# An Antibody Interface with Ketosteroid Isomerase

The starting design is an antibody Fv set against bacterial ketosteroid isomerase, its VH and VL loops gathered around a helical stretch of the enzyme. Every structure and outcome here comes from computational prediction, and no binding has been measured.

Target sequence: MHNDLQLIKDLYAAAEGKTLDVEKFVSFFAEDAYVRNVPAEVEFRGADIATVASSMATAFPDVHRELFSTYVTDGVVIVELAIRGTHKGDLVTPTGIIPPTGKTIDVPCCDVFHIEDGKVVSFHCYNAASIMQQQLSRPD

Starting design: VH: QVQLQESGPGLVKPSETLSLTCTVSGFPVSGNLLHWVRQAPGKGLEWLGVILPAEVTKYNTPFTSRLTISVDTSKNQFSLKLSSVTAADTAVYYCARSHDNYFDHWGQGTLVTVSS VL: EIVLTQSPDFQSVTPKEKVTITCRASQSVSDFFHWYQQKPDQSPKLLIKHATELESGIPSRFSGSGSGTDFTLTINSLEAEDAATYYCQQLKRFPVTFGQGTKLEIK

Predicted structure:
């Protein structure tokens, strides 16, 4: 018997910018797992999974994920959340770098996790990239 | 166009610190996995370590007490410091980027000789 | 640490021959396994990624096979320019490791 929801809550805690623990974050994934940033059309496997948490914390050192709703079935956890933070570092996108703007983000997201034997085997992030781009581009 | 280029002294005295810099163009040091790999004359490739975004590092076990890898995002560079060198540290040093768990770009390499 | 053992260490070859190089991992690396070519005084060059996928711009005479622990690089109809040292590499887990290398020379 396993507590898949608590596993995912611990995974999010390891990815918090102020208390970032990259080794802990990676430890939640199976050895052949992947993370997909769905709107960016990129996947991270193996060593690249470490960059999922560390890249967000570079761009937003105070990054926080506020979890609103969770849906749990056998081996699947779905989370509705917001990604919040202040843009204080370089943000790498598929089209280039956005240098720090100092602006805050509050980006809706839906994350889908598949879990086998107490490890995440896939993580699909459906972040609202267009909303984030809008927030970073708005006039003062 | 992606380029990595190593620079630094080619000769280092025993017990001193070997310092190298990799200058990167065509991509930002931010958001990438950046490695140092070395090759002693006539020998195989030896991985030294990696630096990740947010300056998270991992070092190969024999080097954990002597190796420091760091970044300078304003210059788009990353660096190697290897302390307390001996003749066994004589090698060609490569900087490299990995993507999807393979090395997709390498610098040209720079020979560092440790000699009195 | 995952140890990669290549065979042979050295082979003297004639153009147009078929050449096979093997690499064995001490534990499974799935397909987190890649092949590189290194010519004298040059940086390594990626040939095969994920055990079987030919890198863009690499001639089709090169192929890779295997999964898990036993991997093979094949050169069908060797050309003189293929004289080089060949390395396997894994990054299933840190530390990154390479095979000891296989040097091919032309007779």
């Amino acid at each position: 018997m396993h507590n898949d929801l608590q596993l995912i809550k611990d995974l999010y805690a390891a990815a918090e910018g102020k208390t970032l623990d990259v080794e802990k974050f990676v430890s939640f994934f199976a050895e052949d797992a992947y993370v997909r940033n769905v709107p960016a059309e990129v996947e991270f496997r193996g060593a690249d999974i470490a960059t999922v948490a560390s890249s967000m914390a570079t761009a937003f050192p105070d990054v926080h994920r506020e979890l609103f709703s969770t849906y749990v079935t056998d081996g699947v956890v779905i989370v509705e959340l917001a990604i919040r933070g202040t843009h204080k570092g370089d943000l790498v996108t598929p089209t280039g770098i956005i240098p720090p703007t100092g602006k805050t983000i509050d980006v809706p997201c839906c994350d889908v996790f598949h879990i086998e034997d107490g490890k995440v085997v896939s993580f699909h992030c459906y972040n609202a990239a267009s909303i984030m781009q809008q927030q970073l581009s708005r006039p003062d | 166009q992606v380029q990595l280029q190593e620079s630094g002294p080619g000769l280092v005295k025993p017990s001193e610190t070997l310092s190298l810099t990799c200058t990167v163009s065509g991509f930002p040091v931010s958001g990438n996995l950046l490695h140092w790999v070395r090759q002693a004359p006539g020998k195989g490739l030896e991985w030294l370590g990696v630096i990740l975004p947010a300056e998270v590092t991992k070092y190969n076990t024999p080097f954990t007490s002597r190796l420091t890898i760091s970044v300078d995002t304003s210059k788009n560079q990353f660096s190697l410091k290897l302390s307390s060198v001996t003749a066994a540290d004589t090698a060609v040093y490569y900087c490299a980027r990995s993507h999807d768990n393979y090395f997709d770009h390498w610098g040209q390499g720079t020979l560092v000789t440790v000699s009195s | 640490e995952i140890v990669l053992t290549q065979s042979p260490d050295f082979q003297s070859v004639t153009p147009k021959e078929k050449v096979t190089i093997t690499c064995r991992a001490s534990q499974s690396v799935s397909d987190f396994f890649h092949w590189y070519q290194q010519k004298p005084d040059q940086s390594p060059k990626l040939l095969i990624k994920h055990a079987t996928e030919l890198e863009s711009g690499i001639p089709s005479r090169f192929s890779g096979s295997g999964s898990g622990t036993d991997f093979t690089l094949t050169i069908n109809s060797l050309e003189a320019e293929d004289a080089a040292t060949y390395y396997c590499q894994q990054l299933k887990r840190f530390p990154v490791t390479f095979g000891q290398g296989t040097k091919l020379e032309i007779k």

Numbering runs sequentially along each chain, and antibody residues carry a VH or VL label. VH covers the target helix from A47 to T58, reaching out to target V22 and E23 at one edge and D90 and I97 at another. VL meets the target at R45, G46, A47 and E31. Each trial is compared with the reference, the best design up to that point.

## The VH loops

Trial 1 makes VH V56F in CDR-H2, where valine rests against target V22. The mutation is predicted to be severely damaging. The complex cannot be placed reliably, so no contacts are available to explain why.

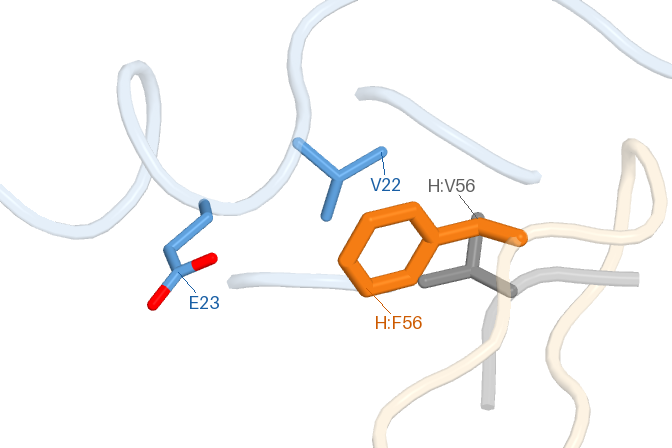
VH V56F beside target V22 and E23, with the old side chain gray, the new one orange and target residues blue. The close-ups each come from a single predicted structure, whose polar contacts are dashed; the text counts only contacts that most of the models share.

Trial 2 makes VH Y102A, replacing a CDR-H3 tyrosine that has no consistent contact with the target. The design ranks far lower. Alanine makes no lasting contact either, although VL K92 gains a salt bridge to target D32. The contacts do not explain the loss; the ring may support the loop from within the antibody.

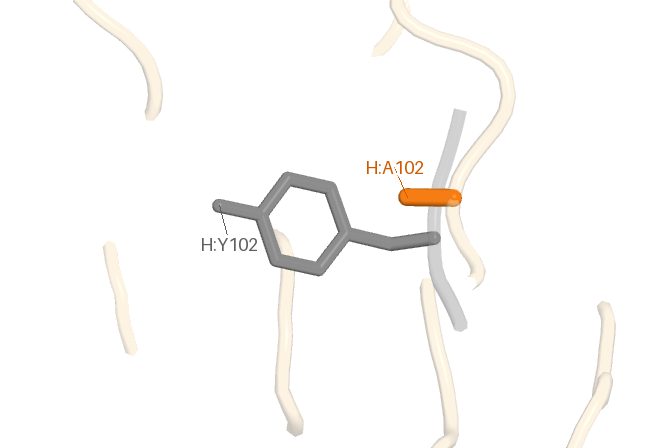
VH Y102A, with no target residue near enough to draw.

Trial 3 makes VH G31V in CDR-H1, where glycine only grazes target S55 and V92. This is expected to help, and the design becomes the reference. Valine settles against target D90 and V92, suggesting that its branched, nonpolar side chain fills space that glycine leaves empty.

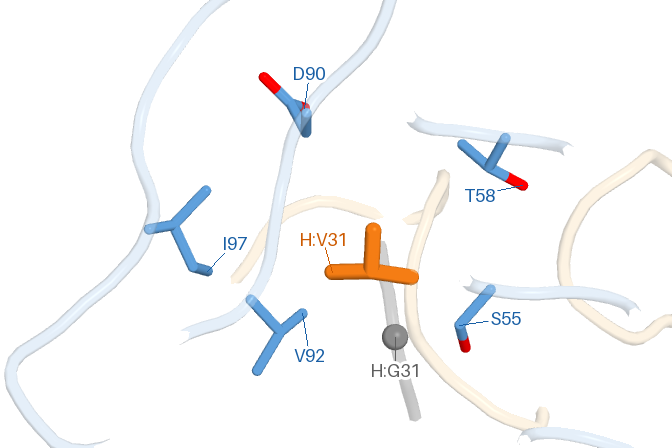
VH G31V among target S55, T58, D90, V92 and I97.

## The VL loops and their VH partners

Trial 4 makes VL F32L in CDR-L1, where the ring lies against target R45 and G46. The result ranks higher, and the mutation is carried forward. Leucine keeps the R45 contact, while VL K92 gains a backbone-to-backbone hydrogen bond with target A47. A smaller hydrophobic group may let the neighboring loop sit closer.

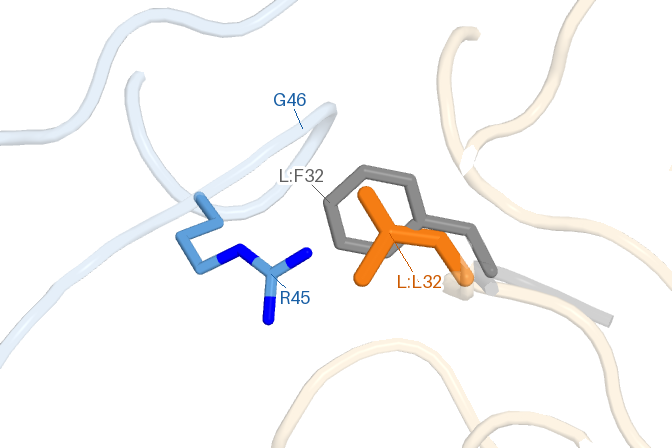
VL F32L next to target R45 and G46.

Trial 5 combines VH V31F, VL L32Q and VL L91V. In the reference, VH V31 touches target D90 and V92, VL L32 touches target R45, and VL L91 leans on target A47 and shares a backbone hydrogen bond with it. The combination is expected to hurt greatly and is dropped. No dependable arrangement emerges. Crowding by the ring or loss of nonpolar contact is plausible, but no single mutation can be blamed.

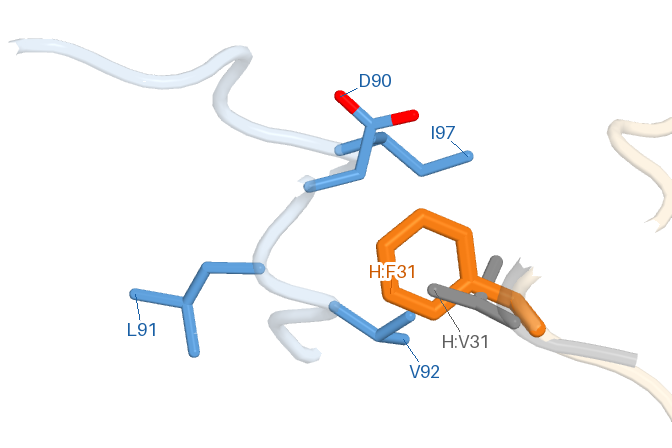
VH V31F near target D90, L91, V92 and I97.

Trial 6 makes VL F33L, at a position without sustained target contact. It is predicted to be tolerated, with no clear gain, so the reference stands. Leucine also stays out of the interface, which probably explains the indifference.

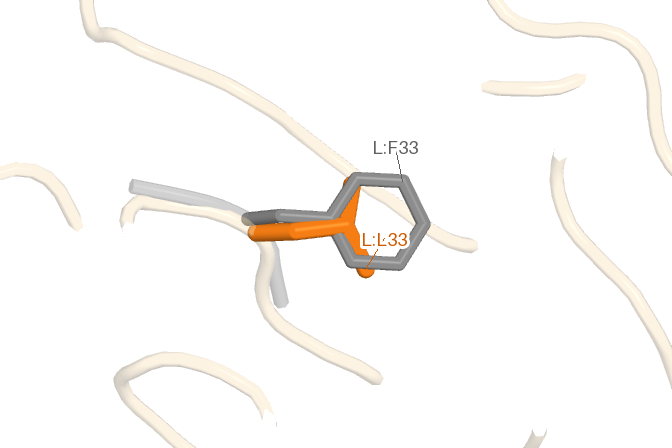
VL F33L, with no target residue within drawing distance.

Trial 7 joins VH S30R, VH V56Y and VL L91H. The serine hydrogen-bonds to target D90, the valine touches target V22, and the leucine meets target A47. Together the mutations rank far lower and are set aside. Arginine loses the D90 bond and merely brushes target T58, while histidine keeps only the backbone bond to A47. Tyrosine touches target V22 and E23 and hydrogen-bonds to the latter, and VH N101 gains contact with target D48. Losing the serine's bond may outweigh these additions, though its effect is not isolated.

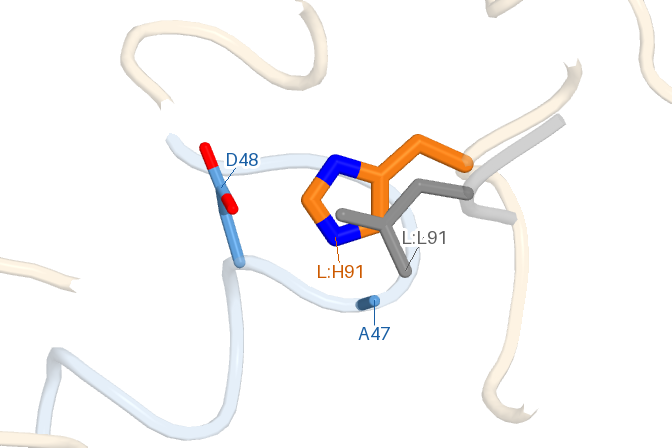
VL L91H beside target A47 and D48.

Trial 8 makes VL S30K, where serine just reaches target D32. The ranking is essentially unchanged, and serine stays. Lysine lies against D32 without forming a salt bridge; opposite charges may offer little when water competes for both.

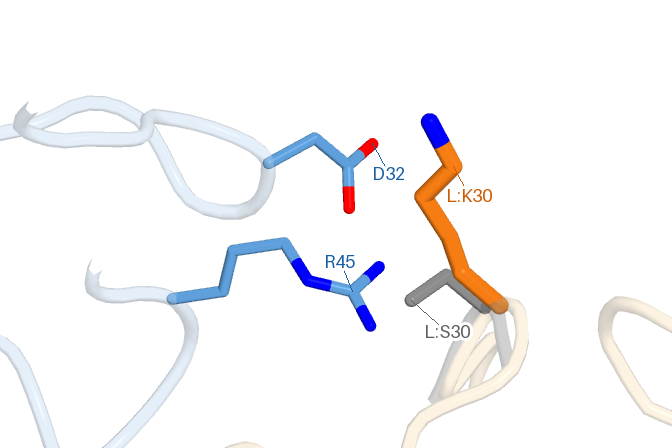
VL S30K with target D32 and R45.

Trial 9 makes VL L91N in CDR-L3, where leucine rests on target A47 and bonds to its backbone. The mutation is predicted to be tolerated but is not adopted. The backbone bond survives, the packing against A47 goes, and VH N101 picks up target D48. The leucine side chain thus seems dispensable, or its loss is offset.

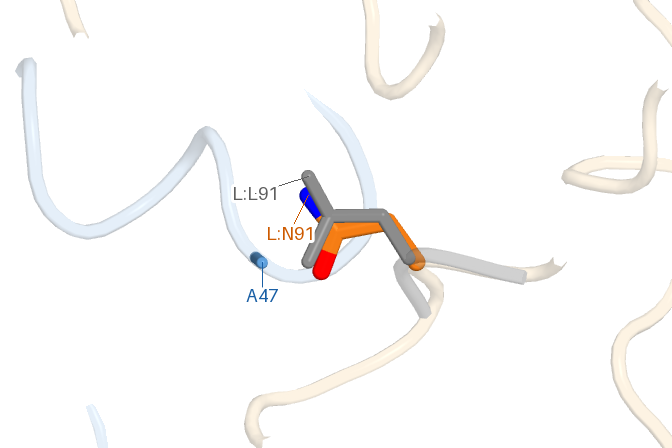
VL L91N next to target A47.

Trial 10 brings together VH N101R, VL D31W and VL L32Q. All the replaced residues engage target R45: asparagine hydrogen-bonds to its backbone, aspartate pairs with its charge, and leucine presses against it. The set is predicted to be highly damaging, and the reference holds. The model yields no trustworthy placement. Removing an acid while adding a positive charge near R45 is a likely problem, although the individual effects cannot be separated.

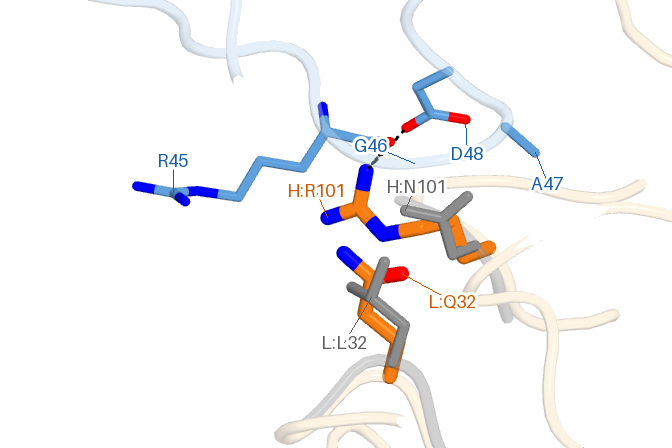
VH N101R and VL L32Q around target R45, G46, A47 and D48.

## The helix face and the flanking glutamates

Trial 11 combines VH L33I, VH L52Y and VH V56F. Beforehand, VH L33 touches target T51, VH L52 skims target A50 and S54, and VH V56 meets target V22. The combination is predicted to be advantageous and becomes the reference.

Isoleucine contacts target D48 as well as T51. Tyrosine lies across target A47, A50 and T51 and hydrogen-bonds to the A47 backbone, while VL K92 loses its bond there. Phenylalanine spans target V22 and E23. Small side chains on the helix plausibly leave room for the tyrosine ring, but credit belongs to the set. VH V56F alone ranks far lower in trial 1, so its effect appears to depend on the surrounding mutations.

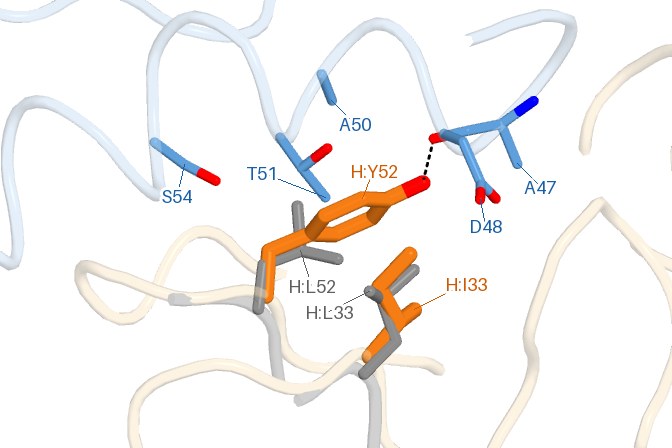
VH L52Y and VH L33I facing target A47, D48, A50, T51 and S54.

Trial 12 makes VL R93Y, replacing an arginine that forms a salt bridge with target E31. The design ranks about level, and arginine remains. Tyrosine both touches E31 and hydrogen-bonds to it, perhaps a fair exchange for the charge pair.

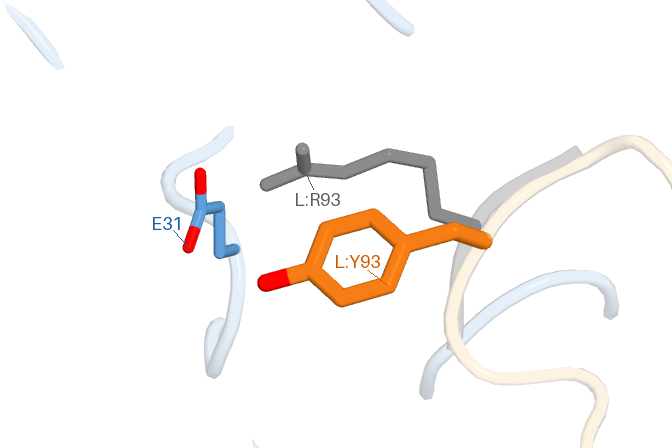
VL R93Y beside target E31.

Trial 13 makes VH F56S, removing the ring that covers target V22 and E23. This is expected to hurt, so phenylalanine is retained. Serine reaches only V22. In this background, the larger nonpolar surface probably contributes useful contact.

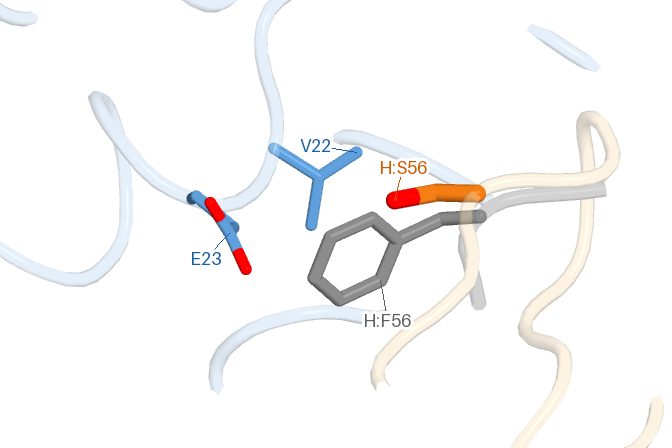
VH F56S with target V22 and E23.

Trial 14 makes VL R93L, again replacing the salt-bridge partner of target E31. It is expected neither to help nor to hurt, and the reference is unchanged. Leucine simply rests against E31. Since it needs no polar bond to match arginine, the salt bridge seems to add little over ordinary contact.

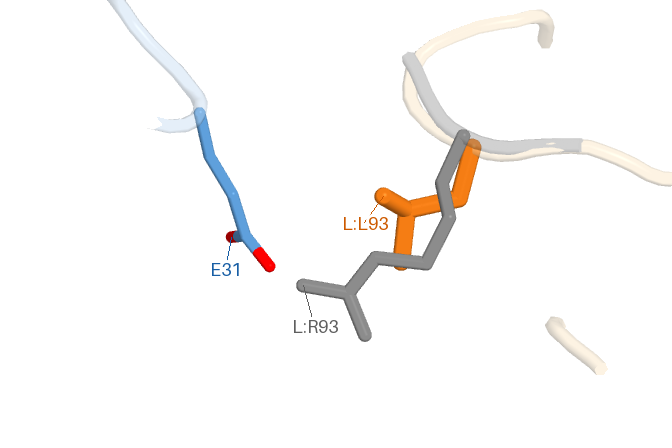
VL R93L next to target E31.

## The whole interface

The best design is that of trial 11, carrying VH G31V, L33I, L52Y and V56F together with VL F32L. It ranks far higher than the start, and its interface is predicted with confidence.

Final design: VH: QVQLQESGPGLVKPSETLSLTCTVSGFPVSVNILHWVRQAPGKGLEWLGVIYPAEFTKYNTPFTSRLTISVDTSKNQFSLKLSSVTAADTAVYYCARSHDNYFDHWGQGTLVTVSS VL: EIVLTQSPDFQSVTPKEKVTITCRASQSVSDLFHWYQQKPDQSPKLLIKHATELESGIPSRFSGSGSGTDFTLTINSLEAEDAATYYCQQLKRFPVTFGQGTKLEIK

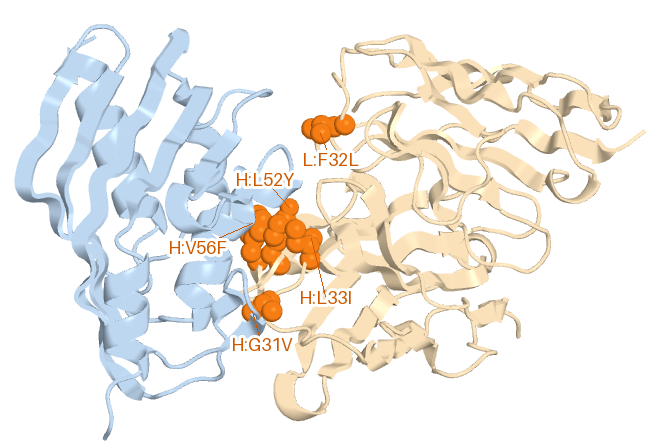
The final complex, with the target pale blue, the antibody pale orange and side chains that differ from the start as orange spheres.

The predictions favor modest aliphatic side chains at VH 31, where valine meets target D90 and V92, and at VL 32, where leucine meets target R45. Across the target helix and out to V22 and E23, they favor VH I33, Y52 and F56 as a group. The leading design also keeps its polar anchors: VH S30 to target D90, VH K58 to target E23, and VL D31 and VH N101 to target R45, though none is tested alone.

VL 30, 33, 91 and 93 accept the single mutations tried, without predicted gain. The predictions argue against trimming VH Y102 to alanine or VH F56 to serine, against adding that phenylalanine alone to the starting design, and against combinations that put bulky residues at VH 30 or 31 or replace the partners of target R45 all at once.